Researcher: Our target is an AraC family ligand-binding domain-containing protein from Edwardsiella tarda, and the sequence shown may be only one domain of it. AraC family proteins are typically bacterial transcription regulators.
Target sequence: MEHPLIAPHIAASRYGAIVIARTIEPTGRLAQKHSHSRGQLVCTFNGVMIIQLAEGAWLLLPRYLLWLPPHHPHCLQSPAQPATGIALYIRPRACIRLPRQPCILPLSSLLQVALQRALT
The binder is a 92-residue miniprotein with three helices and a short C-terminal strand.
Starting binder sequence: MSEEEIDRLLEEMERKYVVNPKAKPAFAVLIYAAGVALAHLGYDEEKIEEVAEKLAEEMRAHGLKVENAEELAKDLRKLYKAMKENDYFYEE

Predicted structure:
């Protein structure tokens, strides 16, 4: 079982107000929760992701966006098979118009396709 | 030409498109998501118009007020030009 630490170093990046990352989450048991100064938007294109928060475990399905505010502790897990998707790491200044609590937003298929093209 | 210009443009758009305060959380999320796609497409003007049509439908579905996609496209061209000039999106 692999637990790459991609999110922390991306979240600390000095480049760009919004950093676009392609992430393949490890399967199976998760590492410890972590936090970072950048807010995080996550969308899966295939597969399911479990988000471990202090508020409980949330399930992220395709056609939904997960929002995690700056500094909110979390851990992302793909339960049985690797999930593919995209993560945006948003500088705190760019988060002032985004929600202050974690949430899940539905997406239409049209906008999901646009996000998926960002991966190509 | 700076992040301040981007903040100002977003503020102007928020006043125009967010009439119902319950829709405010979706505004920036949708604009940033569309911006990711356009950054990958090189901020092509034809693609901005195509994206504006789809984004207008998505915004309405989230309770944002968009009367026509042409007005949104004009706002998006200004915003995304400023974002491009400031390297707002960085692909890891």
């Amino acid at each position: 079982m692999e637990h790459p630490l991609i999110a922390p170093h991306i979240a600390a990046s000095r480049y760009g107000a919004i950093v676009i990352a392609r992430t393949i989450e490890p399967t199976g048991r998760l590492a410890q929760k972590h936090s970072h100064s950048r807010g995080q938007l996550v969308c899966t294109f295939n597969g399911v992701m479990i988000i471990q928060l202090a508020e409980g475990a949330w399930l992220l399905l395709p056609r939904y966006l997960l929002w995690l505010p700056p500094h909110h502790p979390h851990c992302l897990q793909s339960p049985a098979q690797p999930a593919t998707g995209i993560a945006l790491y948003i500088r705190p200044r760019a988060c002032i118009r985004l929600p202050r609590q974690p949430c899940i937003l539905p997406l239409s298929s049209l906008l999901q396709v646009a996000l998926q093209r960002a991966l190509t | 030409m700076s992040e301040e210009e981007i903040d100002r443009l977003l503020e102007e758009m928020e006043r125009k498109y967010v009439v119902n305060p319950k829709a405010k959380p979706a505004f920036a999320v949708l604009i940033y998501a569309a911006g990711v796609a356009l950054a990958h497409l090189g901020y092509d003007e034809e693609k901005i118009e195509e994206v504006a049509e789809k984004l207008a439908e998505e915004m309405r579905a989230h309770g944002l007020k968009v009367e026509n996609a042409e007005e949104l496209a004009k706002d998006l061209r200004k915003l995304y030009k400023a974002m491009k000039e400031n390297d707002y999106f960085y692909e890891e």
What does the site on the target look like?

Modeller: Much of it is greasy: I18, I20, L41, L88, I90, L98, L105, L110, L111 and L115 all belong to it. Along one side sit three arginines, R91, R93 and R97. The target's I18 and I20 also offer backbone for a binder strand to pair with. Structures and outcomes here are all computed, and nothing has been measured.

Researcher: Take the double mutant Y32S/Y88F first. On helix 2, Y32 touches the target's I18, I90, A94 and L98 and hydrogen-bonds to the backbone of A94. In the loop before the strand, Y88 lies on A17 and I18 and pairs with them backbone to backbone. What happens?

Modeller: It scores far below the starting design, which stays the current lead. The model gives no dependable pose, so there are no new contacts to read. Small, polar serine would fill the greasy pocket around Y32 poorly, which may contribute, but the two mutations can't be separated.

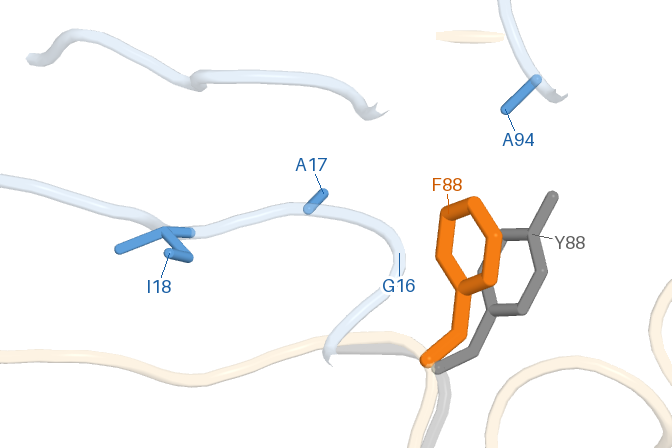
Close-up of Y88F near the target's G16, A17, I18 and A94, with the old side chain gray, the new one orange and the target's residues blue. Dashes in these pictures mark polar contacts in a single prediction; some don't hold up in repeat predictions, and the text doesn't count them.

Researcher: Then try Y88A alone, which removes the ring but leaves a backbone that could still pair with A17 and I18.

Modeller: That mutant is predicted to destabilize the complex badly. The binder shifts, A88 makes only faint contact with the target's I18 and I20, and the binder's D7 swaps its salt bridge from R93 to R97. Alanine is probably too small to hold the tail in place.

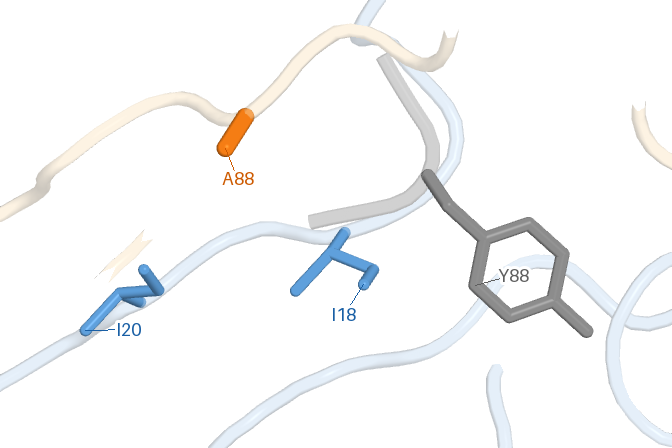
Y88A beside the target's I18 and I20, with the old binder laid onto the new pose.

Researcher: What about P25E/E91Y? P25, on helix 2, rests on the target's P99, and E91, on the strand, forms a salt bridge with R22.

Modeller: There is essentially no change, and the lead stays as it is. E25 still rests on P99, while Y91 gives up R22 and lies against I20 and L119. Perhaps the new greasy contact offsets the lost charge pair, though the mutations are only tested together.

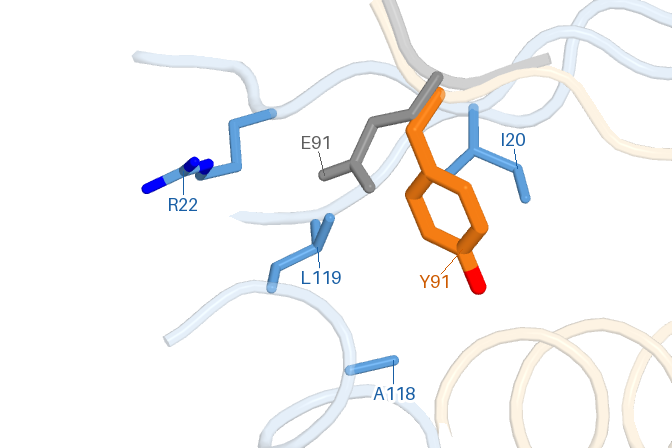
Close-up of E91Y with the target's I20, R22, A118 and L119.

Researcher: Next is A28L/E58Q/Y88K. A28 touches R97 and L98 from helix 2. E58, on helix 3, hydrogen-bonds to S108, both side chain and backbone, and contacts L107 and L111. Y88 is the loop tyrosine again.

Modeller: This one scores far below the lead, again without a trustworthy pose. Lysine lacks the aromatic ring of Y88, which could matter, but three simultaneous mutations leave the blame open.

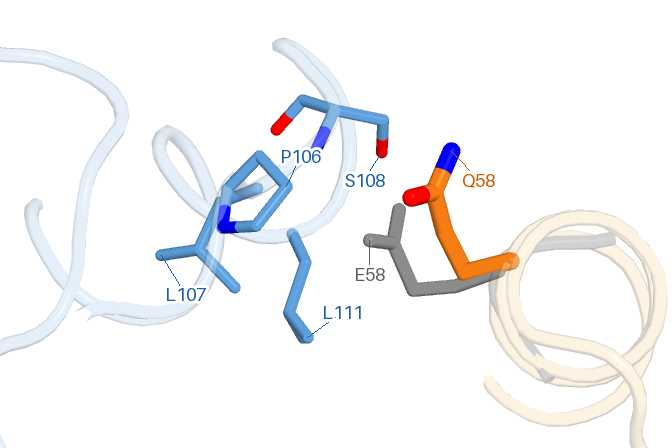
E58Q near the target's P106, L107, S108 and L111, with the variant laid onto the earlier design's pose.

Researcher: Back to position 91, with E91K alone. It reverses the charge that faces the target's R22.

Modeller: It scores above the lead and replaces it. K91 hydrogen-bonds to the backbone of the target's A118, L119 and T120 and lies along L119. The R22 salt bridge seems dispensable here, and a long, polar side chain appears to find better partners.

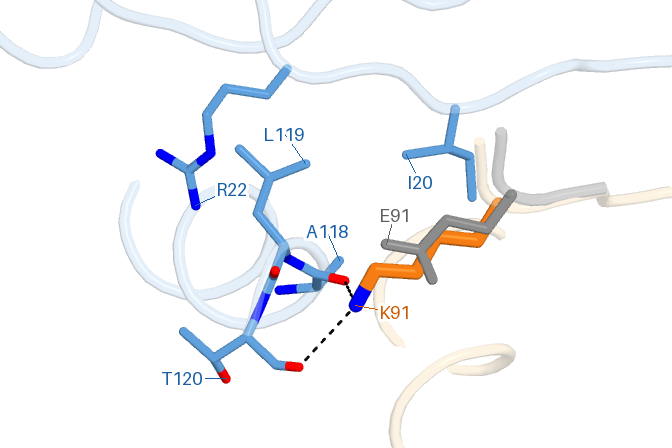
Close-up of E91K with the target's I20, R22, A118, L119 and T120.

Researcher: On that new lead, consider E11I/Y32K. E11, on helix 1, both contacts and salt-bridges R97, and Y32 still sits among I18, I90, A94 and L98.

Modeller: The double mutant is expected to hurt binding severely. I11 still touches R97 but without the charge pairing, and K32 only grazes I18, L41, A94 and L98. A charged lysine suits that greasy pocket poorly, a likely factor, though E11I may share the damage.

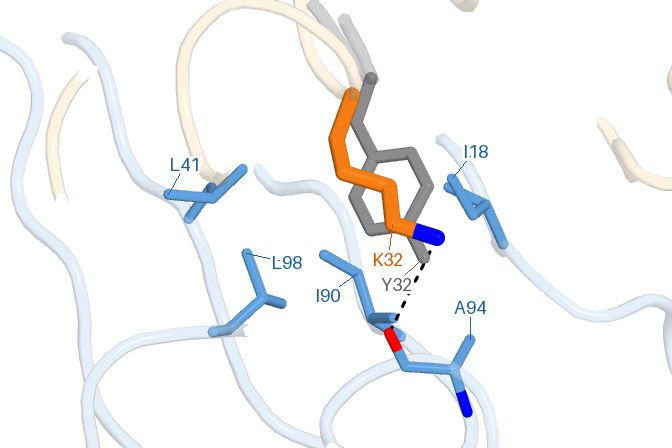
Close-up of Y32K with the target's I18, L41, I90, A94 and L98.

Researcher: And Y32K/K54I/Y90E? K54, on helix 3, contacts L110. Y90, on the strand, touches Y15 and V19 and pairs through its backbone with I18 and I20.

Modeller: The score again falls far short of the lead, and no reliable pose comes out. Two of the mutations put charge where an aromatic ring sat on the target, which plausibly hurts. The share of each, and of K54I, is unknown.

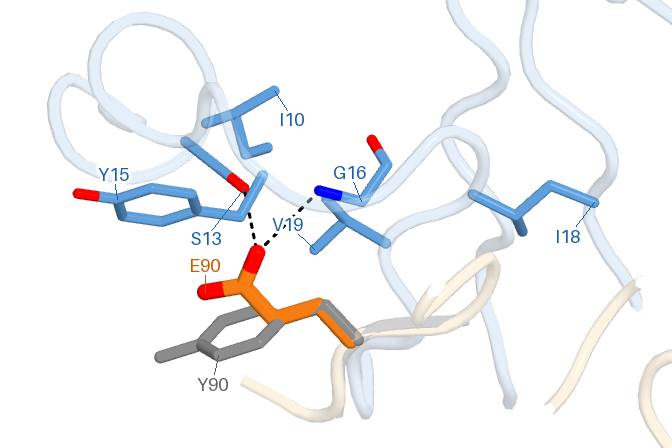
Y90E near the target's I10, S13, Y15, G16, I18 and V19.

Researcher: Could D87T/Y88N work? D87 only brushes G16 and A17, next to Y88 with its backbone pairing.

Modeller: Far from it: the predicted complex is strongly destabilized, and the binder moves. T87 now contacts I18 and I20, while N88 touches Y15, hydrogen-bonds to the backbone of G16 and pairs with I18 and I20 through its own backbone. So the tail still has partners, but not the original ones. Asparagine's lack of a ring may explain the shift, though D87T is involved too.

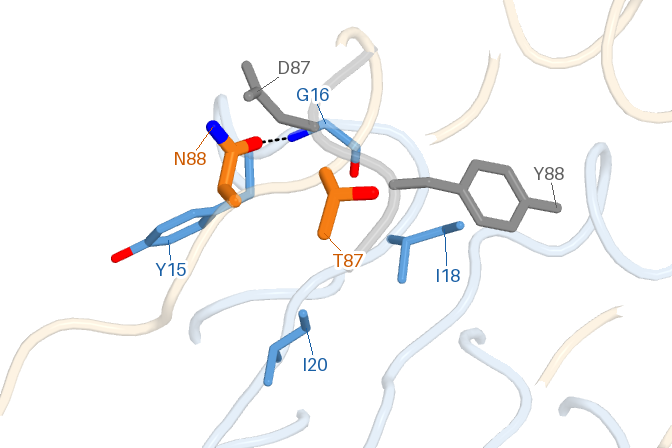
D87T/Y88N beside the target's Y15, G16, I18 and I20, with the old binder laid onto the new pose.

Researcher: Let's turn to the arginines with E3A/E4D/D87R. E3, on helix 1, salt-bridges R91 and R93; E4 just grazes R93, and D87 brushes G16 and A17.

Modeller: The triple mutant scores far below the lead. A3 hardly touches the target, R87 has no lasting contact, and D4 picks up a salt bridge with R93. Meanwhile D7 moves from R93 to R97. Trading acidic residues for a neutral and a basic one probably weakens the match to the target's arginines, but no single mutation is isolated.

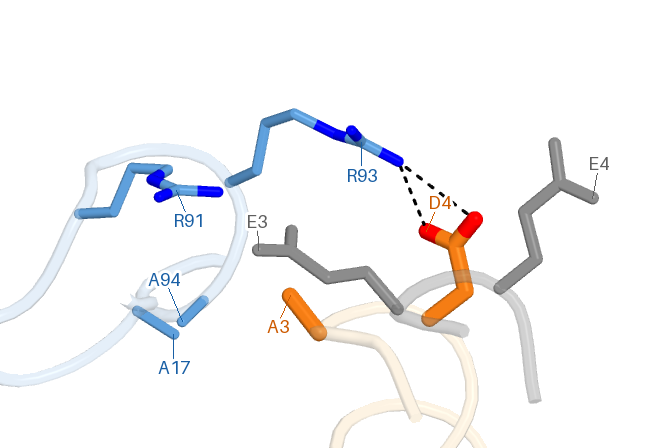
Close-up of E3A/E4D with the target's A17, R91, R93 and A94.

Researcher: So what does E3P do by itself?

Modeller: It is predicted to destabilize the complex, less drastically than the triple mutant. P3 has no steady contact with the target, so both salt bridges go. The lost contact may be to blame, but proline also constrains the backbone, so this doesn't show that the charge itself is needed.

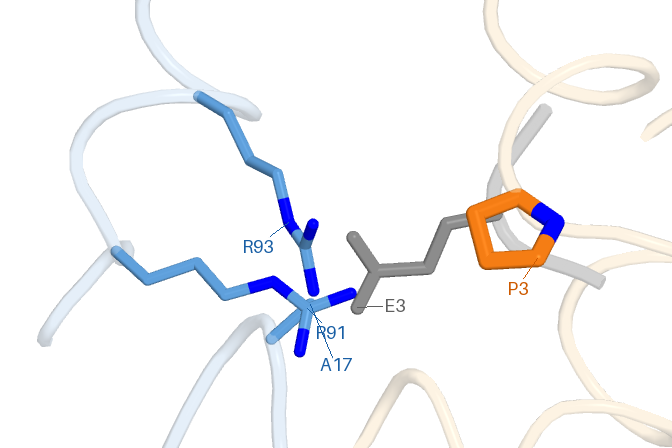
E3P near the target's A17, R91 and R93.

Researcher: Now K54F/E92A. K54 rests on L110; E92, at the very end, lies on A21 and pairs with I20 through its backbone.

Modeller: This mutant scores above the lead and takes its place. F54 covers both L110 and L111, and A92 keeps the backbone pairing while touching I10. A large aromatic ring suits a leucine patch better than a charged lysine does, a reasonable guess at part of the gain, though E92A may contribute.

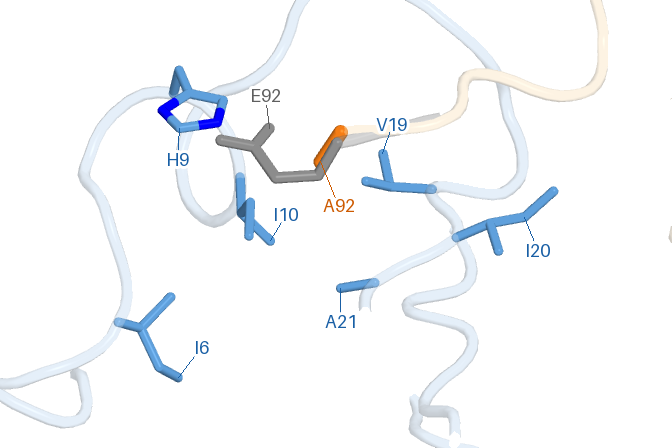
Close-up of E92A with the target's I6, H9, I10, V19, I20 and A21.

Researcher: With those two carried forward, what about H62N? H62, on helix 3, hydrogen-bonds to the backbone of P106 and lies against it.

Modeller: It scores below the lead, which is retained. N62 barely meets P106, and the hydrogen bond is gone. Asparagine is also polar but smaller, so it may simply fall short.

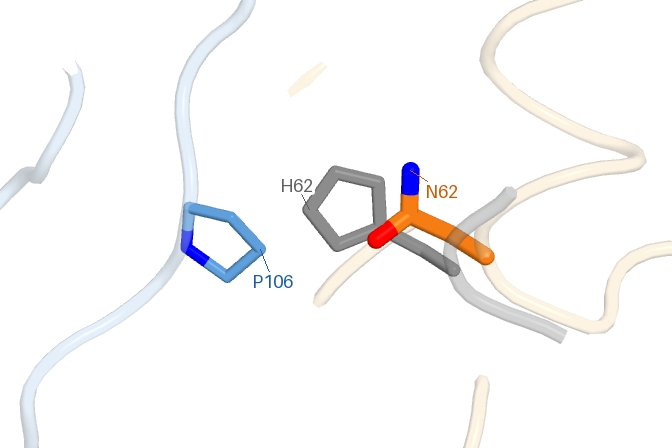
H62N beside the target's P106.

Researcher: How about the subtle set, E11D/F54Y/E58D? E11 contacts and salt-bridges R97, F54 covers L110 and L111, and E58 hydrogen-bonds to S108 and touches L111.

Modeller: Together they are expected to hurt. D11 keeps its salt bridge and D58 its hydrogen bonds, but D58 and Y54 both lose L111. Shorter acids and a more polar ring may cover the greasy surface less well; which mutation matters most is unclear.

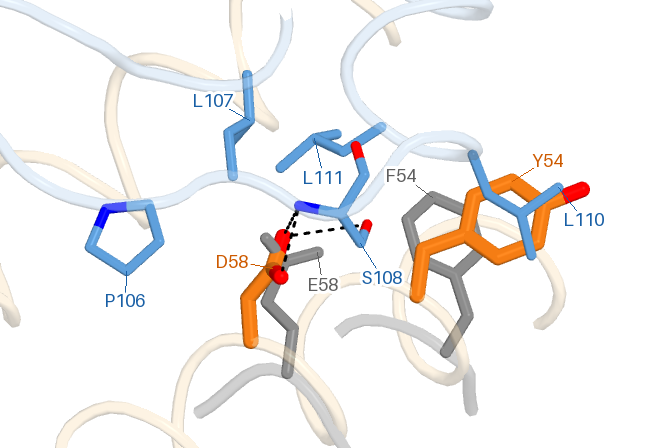
Close-up of F54Y/E58D with the target's P106, L107, S108, L110 and L111.

Researcher: Next, V29M/A37V/A92S. On helix 2, V29 touches L41, L98 and L105, and A37 touches A114. A92 contacts I10 and pairs with I20.

Modeller: The triple mutant is predicted to stabilize the complex and becomes the lead. M29 keeps its old partners and adds L65, W67 and C103; V37 adds L115; S92 keeps the pairing and adds a side-chain hydrogen bond to the backbone of I20. Larger greasy side chains probably fill the surface better, but the credit is shared among all three.

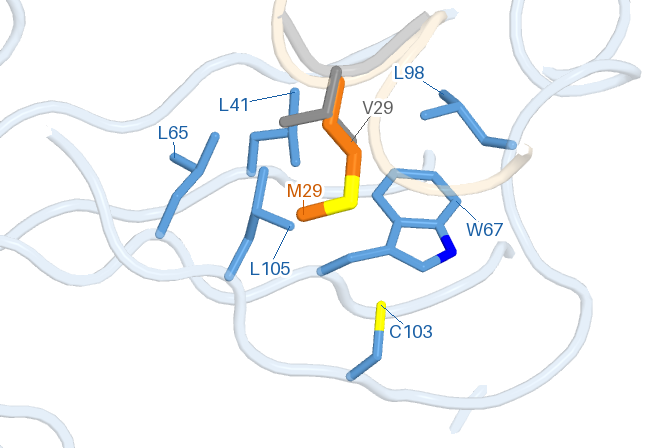
V29M among the target's L41, L65, W67, L98, C103 and L105.

Researcher: Return to position 3 with E3Q, which removes the charge that bridges R91 and R93 but keeps a similar size.

Modeller: It scores level with the lead, so nothing is carried forward. Q3 still lies against R93 without any salt bridge. The charge at this position therefore seems dispensable when a similar-sized polar side chain replaces it.

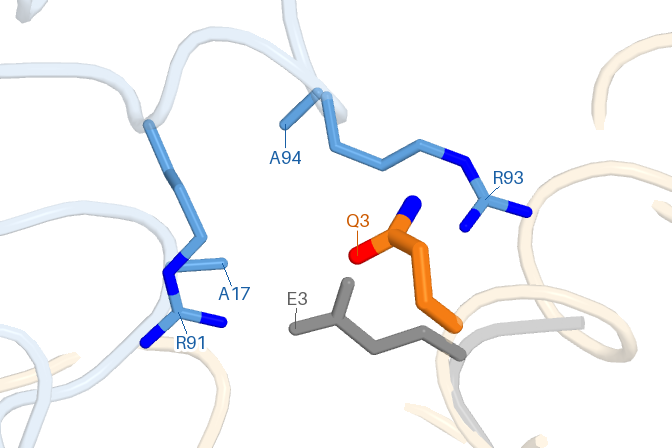
Close-up of E3Q with the target's A17, R91, R93 and A94.

Researcher: And E14H/L30E/E58N? E14, on helix 1, salt-bridges R97; L30, on helix 2, rests on L105; E58 holds S108 and touches L111.

Modeller: The predicted loss is large. H14 touches R97 without a salt bridge, E30 only skims P106, S108 and L111, and N58 has no steady partner. Putting a charge in place of greasy L30 is one likely problem, but the three can't be told apart.

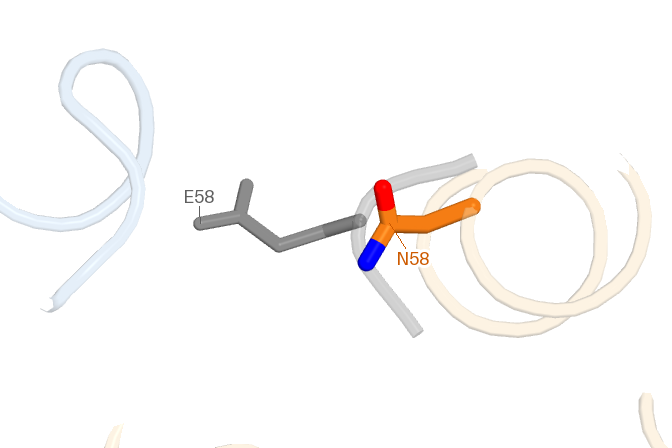
E58N, with the old binder laid onto the new pose; no target residue is close enough to be drawn.

Researcher: What does V36M do? V36, on helix 2, sits against I20, L88 and L115.

Modeller: It scores below the lead. M36 keeps all three partners and adds I86 and A118, while K91 loses its contact with L119. The contacts don't account for the drop, so extra reach is no guarantee of a better score.

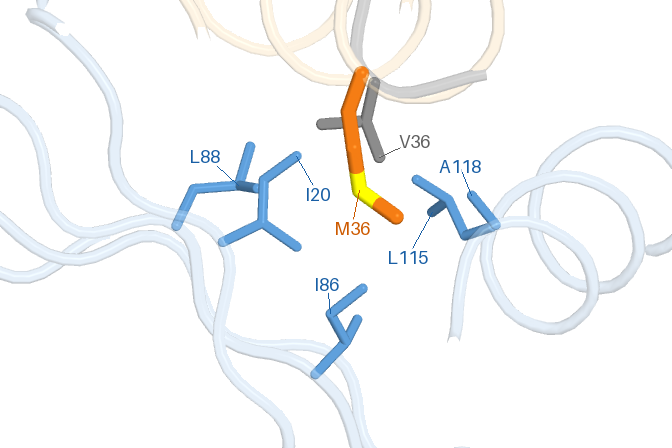
V36M with the target's I20, I86, L88, L115 and A118.

Researcher: Which design stands as the best overall?

Modeller: The lead that carries V29M/A37V/K54F/E91K/E92S. It scores far above the start, and its modelled interface is confident. Whether it really binds is unknown.
Final binder sequence: MSEEEIDRLLEEMERKYVVNPKAKPAFAMLIYAAGVVLAHLGYDEEKIEEVAEFLAEEMRAHGLKVENAEELAKDLRKLYKAMKENDYFYKS

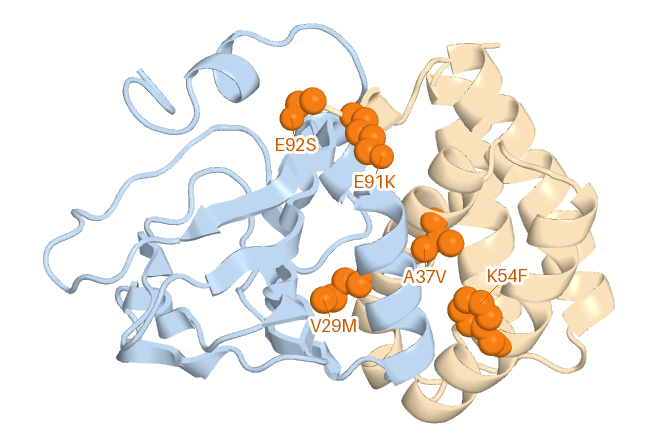
The whole final complex, target pale blue and binder pale orange, with the side chains that differ from the start as orange spheres.

Researcher: So what does this target want from a binder?

Modeller: The predictions favor a greasy helix 2 against the target's hydrophobic surface. Methionine at 29 and valine at 37 arrive in a winning set, while valine at 36 is preferred to methionine. Y32 looks worth keeping: serine and lysine there appear only in failing combinations.

On helix 3, phenylalanine at 54 suits L110 and L111, though it is never tested alone. H62 is favored over asparagine at P106. Glutamate at 58 is the safe choice beside S108, since its replacements appear only in losing groups.

Helix 1 should present acids to the arginines. D7 is never mutated, and E11 and E14 change only within losing groups. Position 3 accepts glutamine but not proline.

In the tail, keep Y88, whose loss to alanine alone is costly, and probably Y90. Lysine at 91 is the clearest single gain, and serine at 92 comes with a winning set. Avoid charge in the greasy pockets, small residues in place of the anchoring tyrosines, and the assumption that more contacts always mean a better prediction.